Interviewer: The target is a DNA-binding protein from Alphaproteobacteria, possibly just one domain of it, and the binder is a 94-residue minibinder.

Target sequence: MLSKPFMTTQEIAELLKVREPTVRSWIHHQELRAIRLGREFRVAVKDLEAFVNEHATRAPSSGRETKDG

Starting binder: SELERLRGELEDAMESSRYLLELFEEQVDGVPPEEFEGYAGEQIEISERLEERLERLGAYVPEYAEEVERLIAALREMRRILRERVAEIRRAAQ

Where do they meet?

Designer: Two binder helices lie across the target's strands and neighbouring loops. There the target offers a hydrophobic patch of Pro5, Phe6, Ile35 and Leu37, bordered by its N-terminal segment and by charged residues including Arg33, Arg36, Glu40, Arg42, Lys46 and Asp47. All the structures and binding effects here come from computation, not measurement.

Interviewer: If Tyr39→Phe is made in the binder's second helix, does binding suffer?

Designer: No, it is predicted to improve, and the mutation is carried forward. Either ring rests against the target's Pro5. Removing the hydroxyl may suit that nonpolar neighbour, but the contacts show no difference that explains the gain.

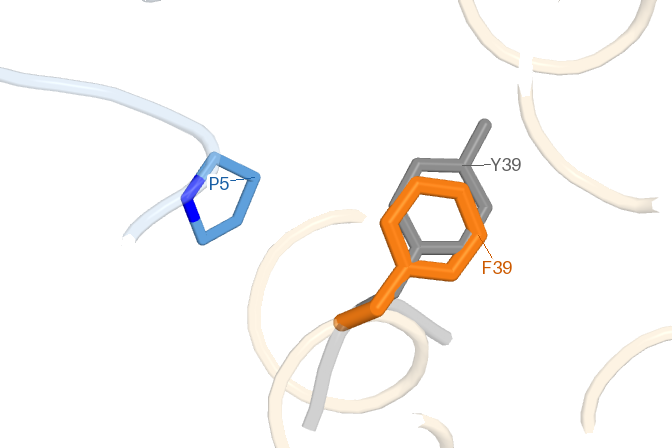
Tyr39→Phe beside the target's Pro5, with the old side chain gray, the new one orange and target residues blue. Only one of the repeated predictions is pictured each time, with dashes for its possible hydrogen bonds; only those that persist from model to model count as bonds in the text.

Interviewer: Does Tyr19→Lys, in the first helix, leave binding intact?

Designer: No, predicted binding falls sharply, so tyrosine stays. It lies against the target's Arg33, Ala34 and Ile35 and hydrogen-bonds to Asp47. Lysine still touches Arg33 and bonds to the Ala34 backbone, but gives up Ile35 and Asp47, while the binder's Glu15 loses its salt bridge to Arg33. A flexible, charged chain seems a poor substitute for the ring.

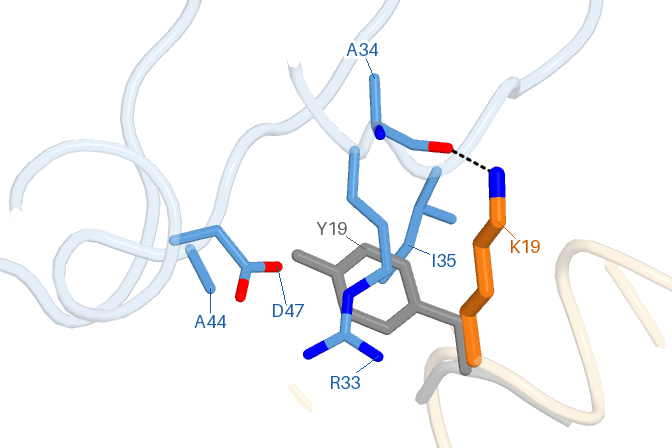
Tyr19→Lys among the target's Arg33, Ala34, Ile35 and Asp47.

Interviewer: Would a variant with Glu42→Gln and Gln43→His, both in the second helix, be preferred over the best design so far?

Designer: Yes, it is predicted to bind far better, and both join Phe39. Glu42 touches only the target's Pro5, whereas Gln42 reaches Lys4, Pro5 and Phe6 and hydrogen-bonds to the Phe6 backbone. His43 keeps its predecessor's contact with Phe6 and adds Pro5. The binder's Phe39 also gains a backbone-to-backbone hydrogen bond with the target's Ser3, though some first-helix contacts disappear. A closer fit to the N-terminal segment may explain the gain, but this round cannot divide the credit.

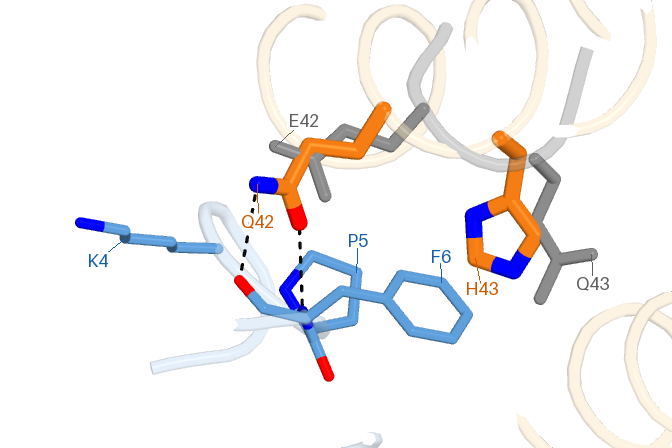
Glu42→Gln and Gln43→His with the target's Lys4, Pro5 and Phe6.

Interviewer: What about reverting with Gln42→Glu and adding Arg49→Ala in the same helix? Is that worth it?

Designer: Probably not; binding is predicted to fall. Glutamate retreats to the target's Pro5 and loses the Phe6 backbone bond. Ala49 still touches the target's Leu37 but lacks arginine's hydrogen bond to that backbone and its salt bridge to Glu40. Removing a positive charge near the target's Arg42 apparently fails to compensate. Either mutation could be responsible, and neither is kept.

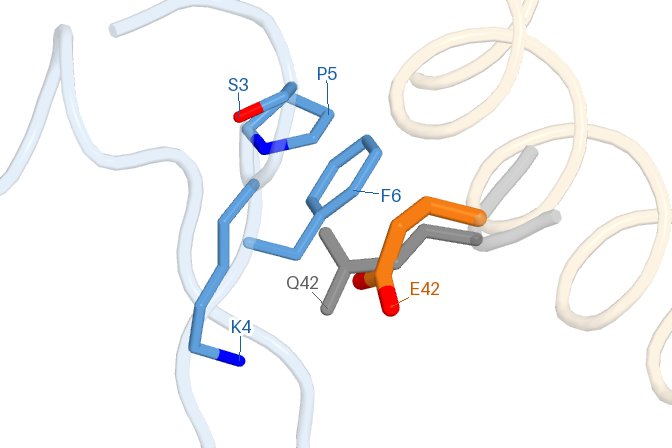
Gln42→Glu beside the target's Ser3, Lys4, Pro5 and Phe6.

Interviewer: If the binder takes Tyr19→Asp, does binding suffer?

Designer: Yes, modelled binding weakens. Aspartate forms a salt bridge with the target's Arg33, while the binder's Glu15 loses its own. The Ile35 contact and Asp47 hydrogen bond go too. Since both charges do worse here, tyrosine's advantage probably lies in covering a hydrophobic surface while reaching a polar partner.

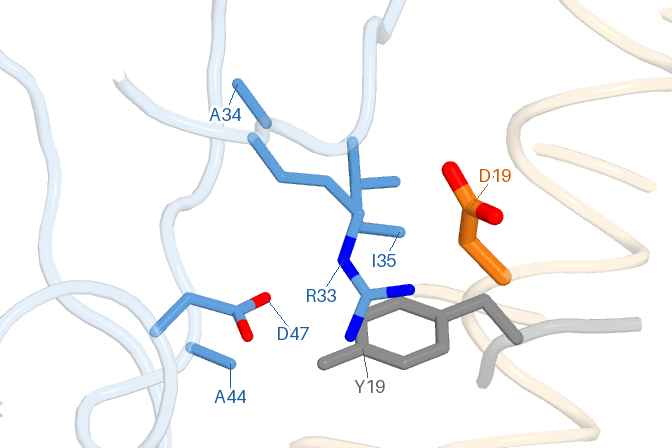
Tyr19→Asp among the target's Arg33, Ala34, Ile35 and Asp47.

Interviewer: Does Arg53→Lys, further along the second helix, leave binding intact?

Designer: Yes, it is essentially untouched in the prediction. Arginine leans on the target's Leu37, whereas lysine hydrogen-bonds to the Arg36 backbone. The binder's Tyr19 and Leu20 lose touch with the target's Ile35. Gains and losses may cancel, and Arg53 stays.

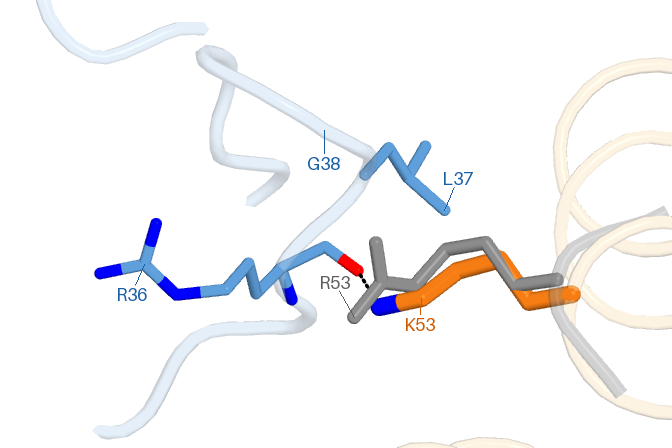
Arg53→Lys near the target's Arg36, Leu37 and Gly38.

Interviewer: Would Glu15→Gln, in the first helix, be preferred over the best design so far?

Designer: No; neither is expected to bind better, so glutamate remains. Its salt bridge to the target's Arg33 dwindles to a glancing contact with neutral glutamine. That pairing seems to contribute little, as often happens where water competes for charges.

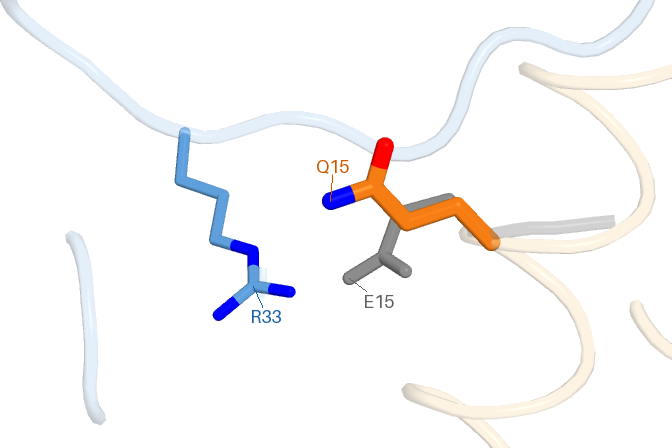
Glu15→Gln next to the target's Arg33.

Interviewer: Is Asp12→Gln, a turn earlier in that helix, worth making?

Designer: Not for binding; no change is expected. In the best design so far, Asp12 only grazes the target's Arg36, and the longer glutamine settles against it. The binder's Ser16 gains a hydrogen bond to the Arg36 backbone, but its Arg49 loses the one to the target's Leu37. It looks like an even trade, and the mutation is dropped.

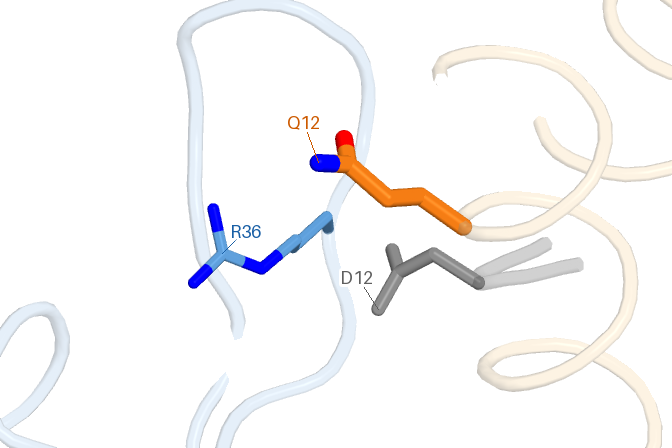
Asp12→Gln next to the target's Arg36.

Interviewer: If Leu23→Phe in the first helix comes with Arg53→Asn in the second, does binding suffer?

Designer: Yes, computed binding drops, and neither is kept. Phenylalanine extends leucine's contact with the target's Phe6 to Pro5 and Ala44, while the short asparagine only brushes Leu37 and Gly38. The binder also loses Glu26's salt bridge to the target's Lys46 and Arg49's bond to the Leu37 backbone. The larger ring may disturb its neighbours, or arginine's reach to Leu37 may be missed; this round cannot separate them.

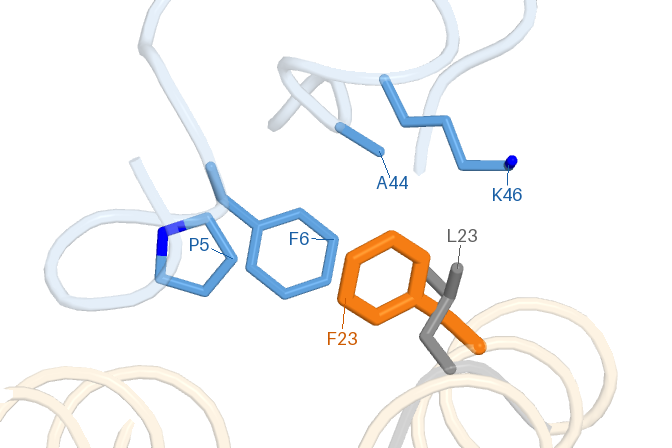
Leu23→Phe with the target's Pro5, Phe6, Ala44 and Lys46.

Interviewer: Does the binder's Gln42→Ala, on its own, leave binding intact?

Designer: No, it is predicted to impair binding. Alanine still touches the target's Pro5 and Phe6 but loses Lys4 and the Phe6 backbone bond. The binder's Phe39 also lets go of the target's Ser3 and Pro5. This supports a role for Gln42 itself, probably through its amide, which can donate a hydrogen bond as alanine and glutamate side chains cannot.

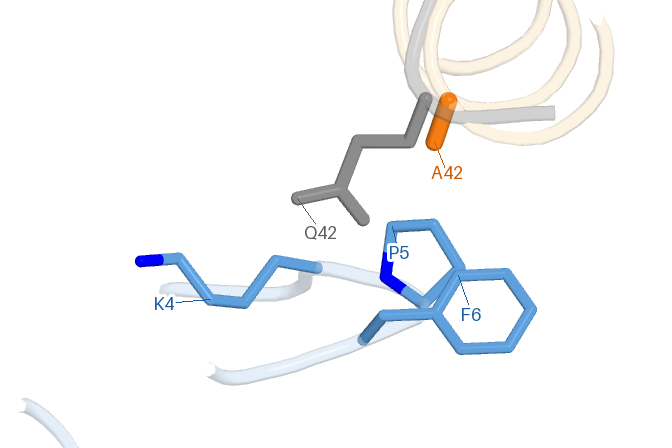
Gln42→Ala beside the target's Lys4, Pro5 and Phe6.

Interviewer: Would Val31→Ser, in the loop between those helices, be preferred?

Designer: No, the best design so far is predicted to bind better. Valine nestles against the target's Leu2, while serine finds no lasting partner, and the bond from the binder's Phe39 to the target's Ser3 disappears. This hydrophobic contact may help hold the target's N-terminus in place.

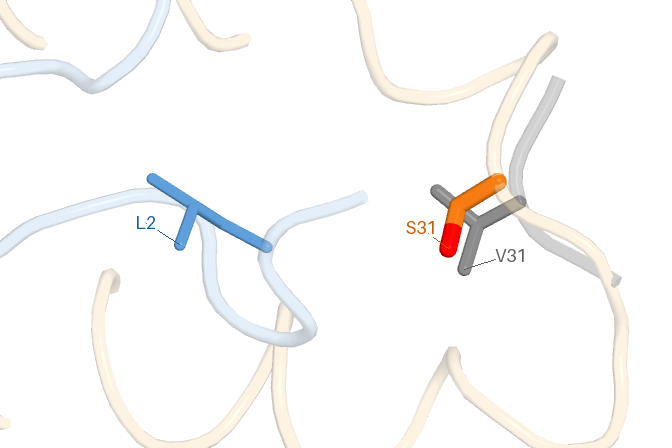
Val31→Ser near the target's Leu2.

Interviewer: How about Glu35→Ile, early in the second helix? Worth it?

Designer: Probably not; a large fall in binding is predicted. Glutamate lies against the target's Met1 and Ser3 and hydrogen-bonds to the Leu2 backbone, which an isoleucine side chain cannot do. That loss is a plausible cause, but the variant cannot be placed reliably on the target, so its contacts are unknown.

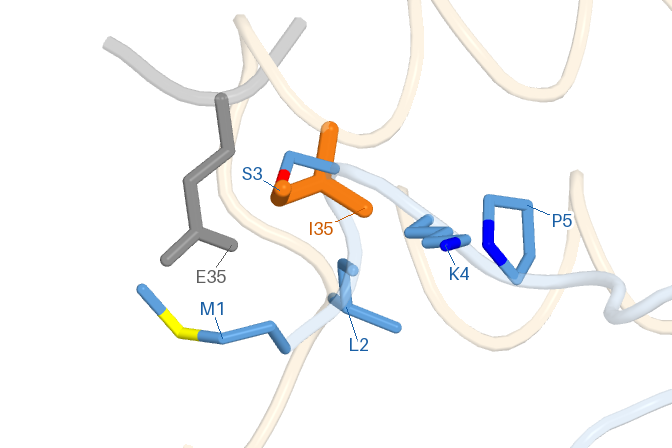
Glu35→Ile, with the variant laid onto the earlier design's pose, beside the target's Met1, Leu2 and Ser3.

Interviewer: If Ile46→Gln is made in the middle of that helix, does binding suffer?

Designer: Yes, severely, according to the prediction. Isoleucine sits among the target's Phe6, Ile35, Leu37 and Arg42. Glutamine keeps all but Ile35, which the binder's Leu50 also loses, and the bond to the target's Ser3 goes again. Burying a polar amide in this hydrophobic patch is probably costly even where contacts survive.

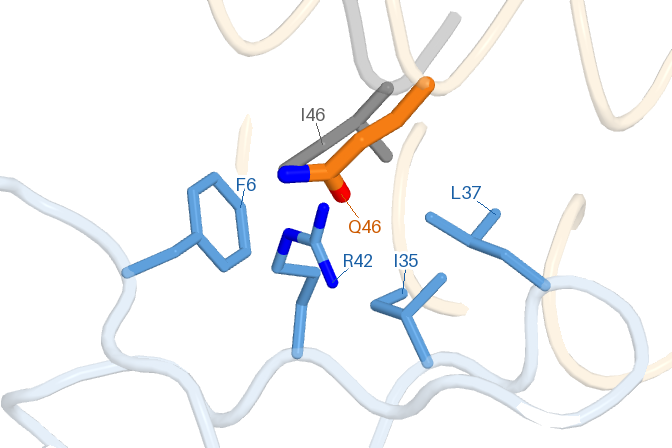
Ile46→Gln among the target's Phe6, Ile35, Leu37 and Arg42.

Interviewer: Does Glu45→Ala, at the neighbouring binder position, leave binding intact?

Designer: Yes, predicted binding holds steady. The salt bridge to the target's Arg42 vanishes, and alanine makes no consistent contact. Meanwhile the binder's Ser16 and Leu23 pick up the target's Arg36 and Lys46, respectively. The bridge is either dispensable or compensated for, and with no gain, Glu45 stays.

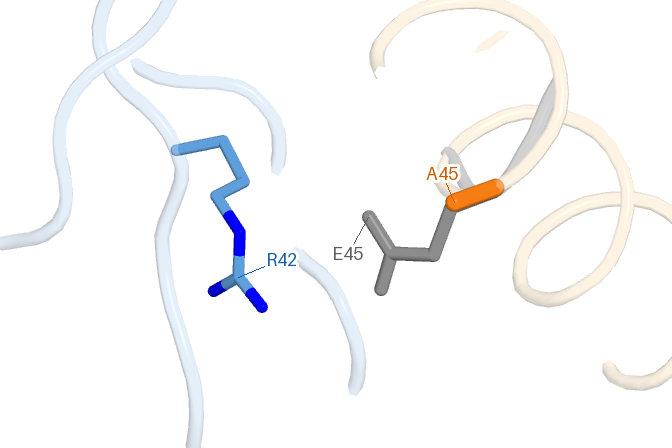
Glu45→Ala next to the target's Arg42.

Interviewer: Would a variant with Glu26→Gln in the first helix and Glu45→Asp in the second be preferred?

Designer: No; modelled binding is about equal, so neither is carried forward. Gln26 replaces a salt bridge to the target's Lys46 with a hydrogen bond, and the shorter Asp45 scarcely reaches the target's Arg42. Again, these charge pairs appear to be optional.

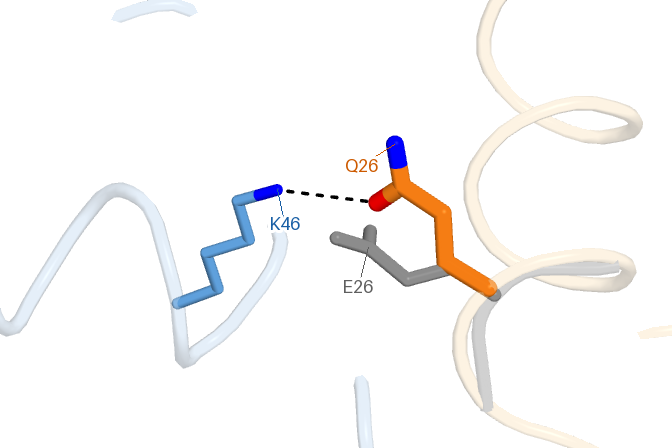
Glu26→Gln next to the target's Lys46.

Interviewer: Is Gln27→Gly, near the end of the first helix, worth making?

Designer: Probably not; binding is predicted to fall steeply, and the binder sits differently on the target. Glutamine only skims the target's Pro5, and glycine has no stable contact, so direct contacts don't explain a loss this large. Glycine favors helices poorly and might loosen the structure leading into the loop.

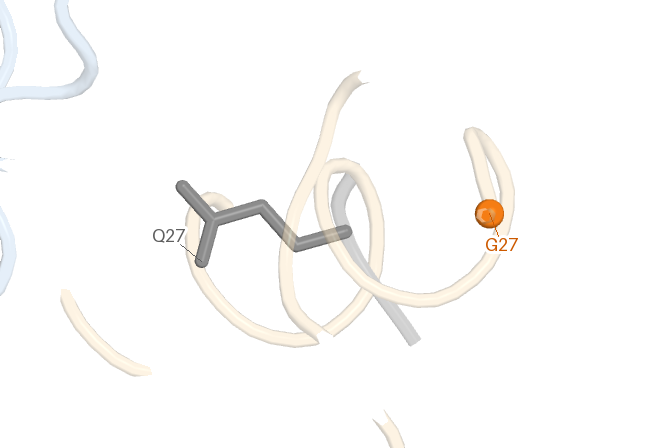
Gln27→Gly, with the old binder laid onto the new pose and no target residue close enough to draw.

Interviewer: Which design comes out best overall?

Designer: The one carrying Tyr39→Phe, Glu42→Gln and Gln43→His. It is predicted to bind far better than the start, and its interface is modelled with confidence.

Final binder: SELERLRGELEDAMESSRYLLELFEEQVDGVPPEEFEGFAGQHIEISERLEERLERLGAYVPEYAEEVERLIAALREMRRILRERVAEIRRAAQ

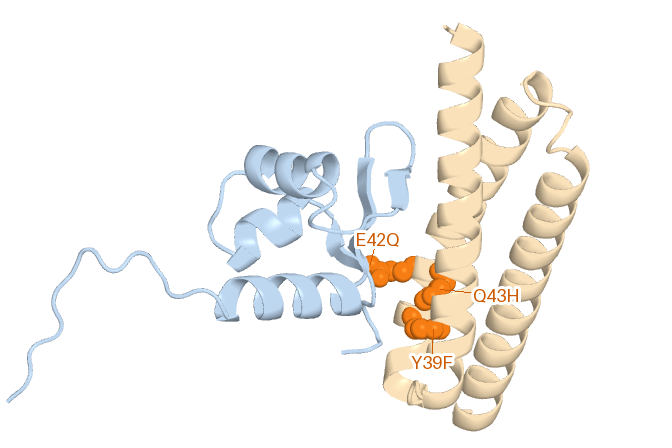
The whole final complex, with the target pale blue, the binder pale orange and the side chains from Tyr39→Phe, Glu42→Gln and Gln43→His as orange spheres.

Interviewer: So what does this target want from a binder?

Designer: The predictions favor nonpolar cover for the target's Phe6, Ile35 and Leu37. That means a hydrophobic side chain at binder position 46, with Leu20, Leu23 and Leu50 also lining the patch. At its edge, binder position 19 does best with tyrosine, whose ring meets the target's Ile35 and whose hydroxyl can bond to Asp47.

They also favor a hold on the target's N-terminal segment. The binder supplies hydrophobic Val31 against Leu2 and Phe39 against Pro5, while its Glu35 and Gln42 hydrogen-bond to the target's backbone. The binder's His43 belongs to the favored combination, though its separate contribution is unknown.

Avoid a charge at binder position 19, a polar residue at 31 or 46, removing the hydrogen-bonding groups at 35 or 42, and glycine at 27. Binder positions 12, 15, 26 and 45 look more forgiving, and 53 accepts lysine. Here, hydrophobic fit and bonds to the target's N-terminal backbone appear to matter more for predicted binding than the surrounding salt bridges.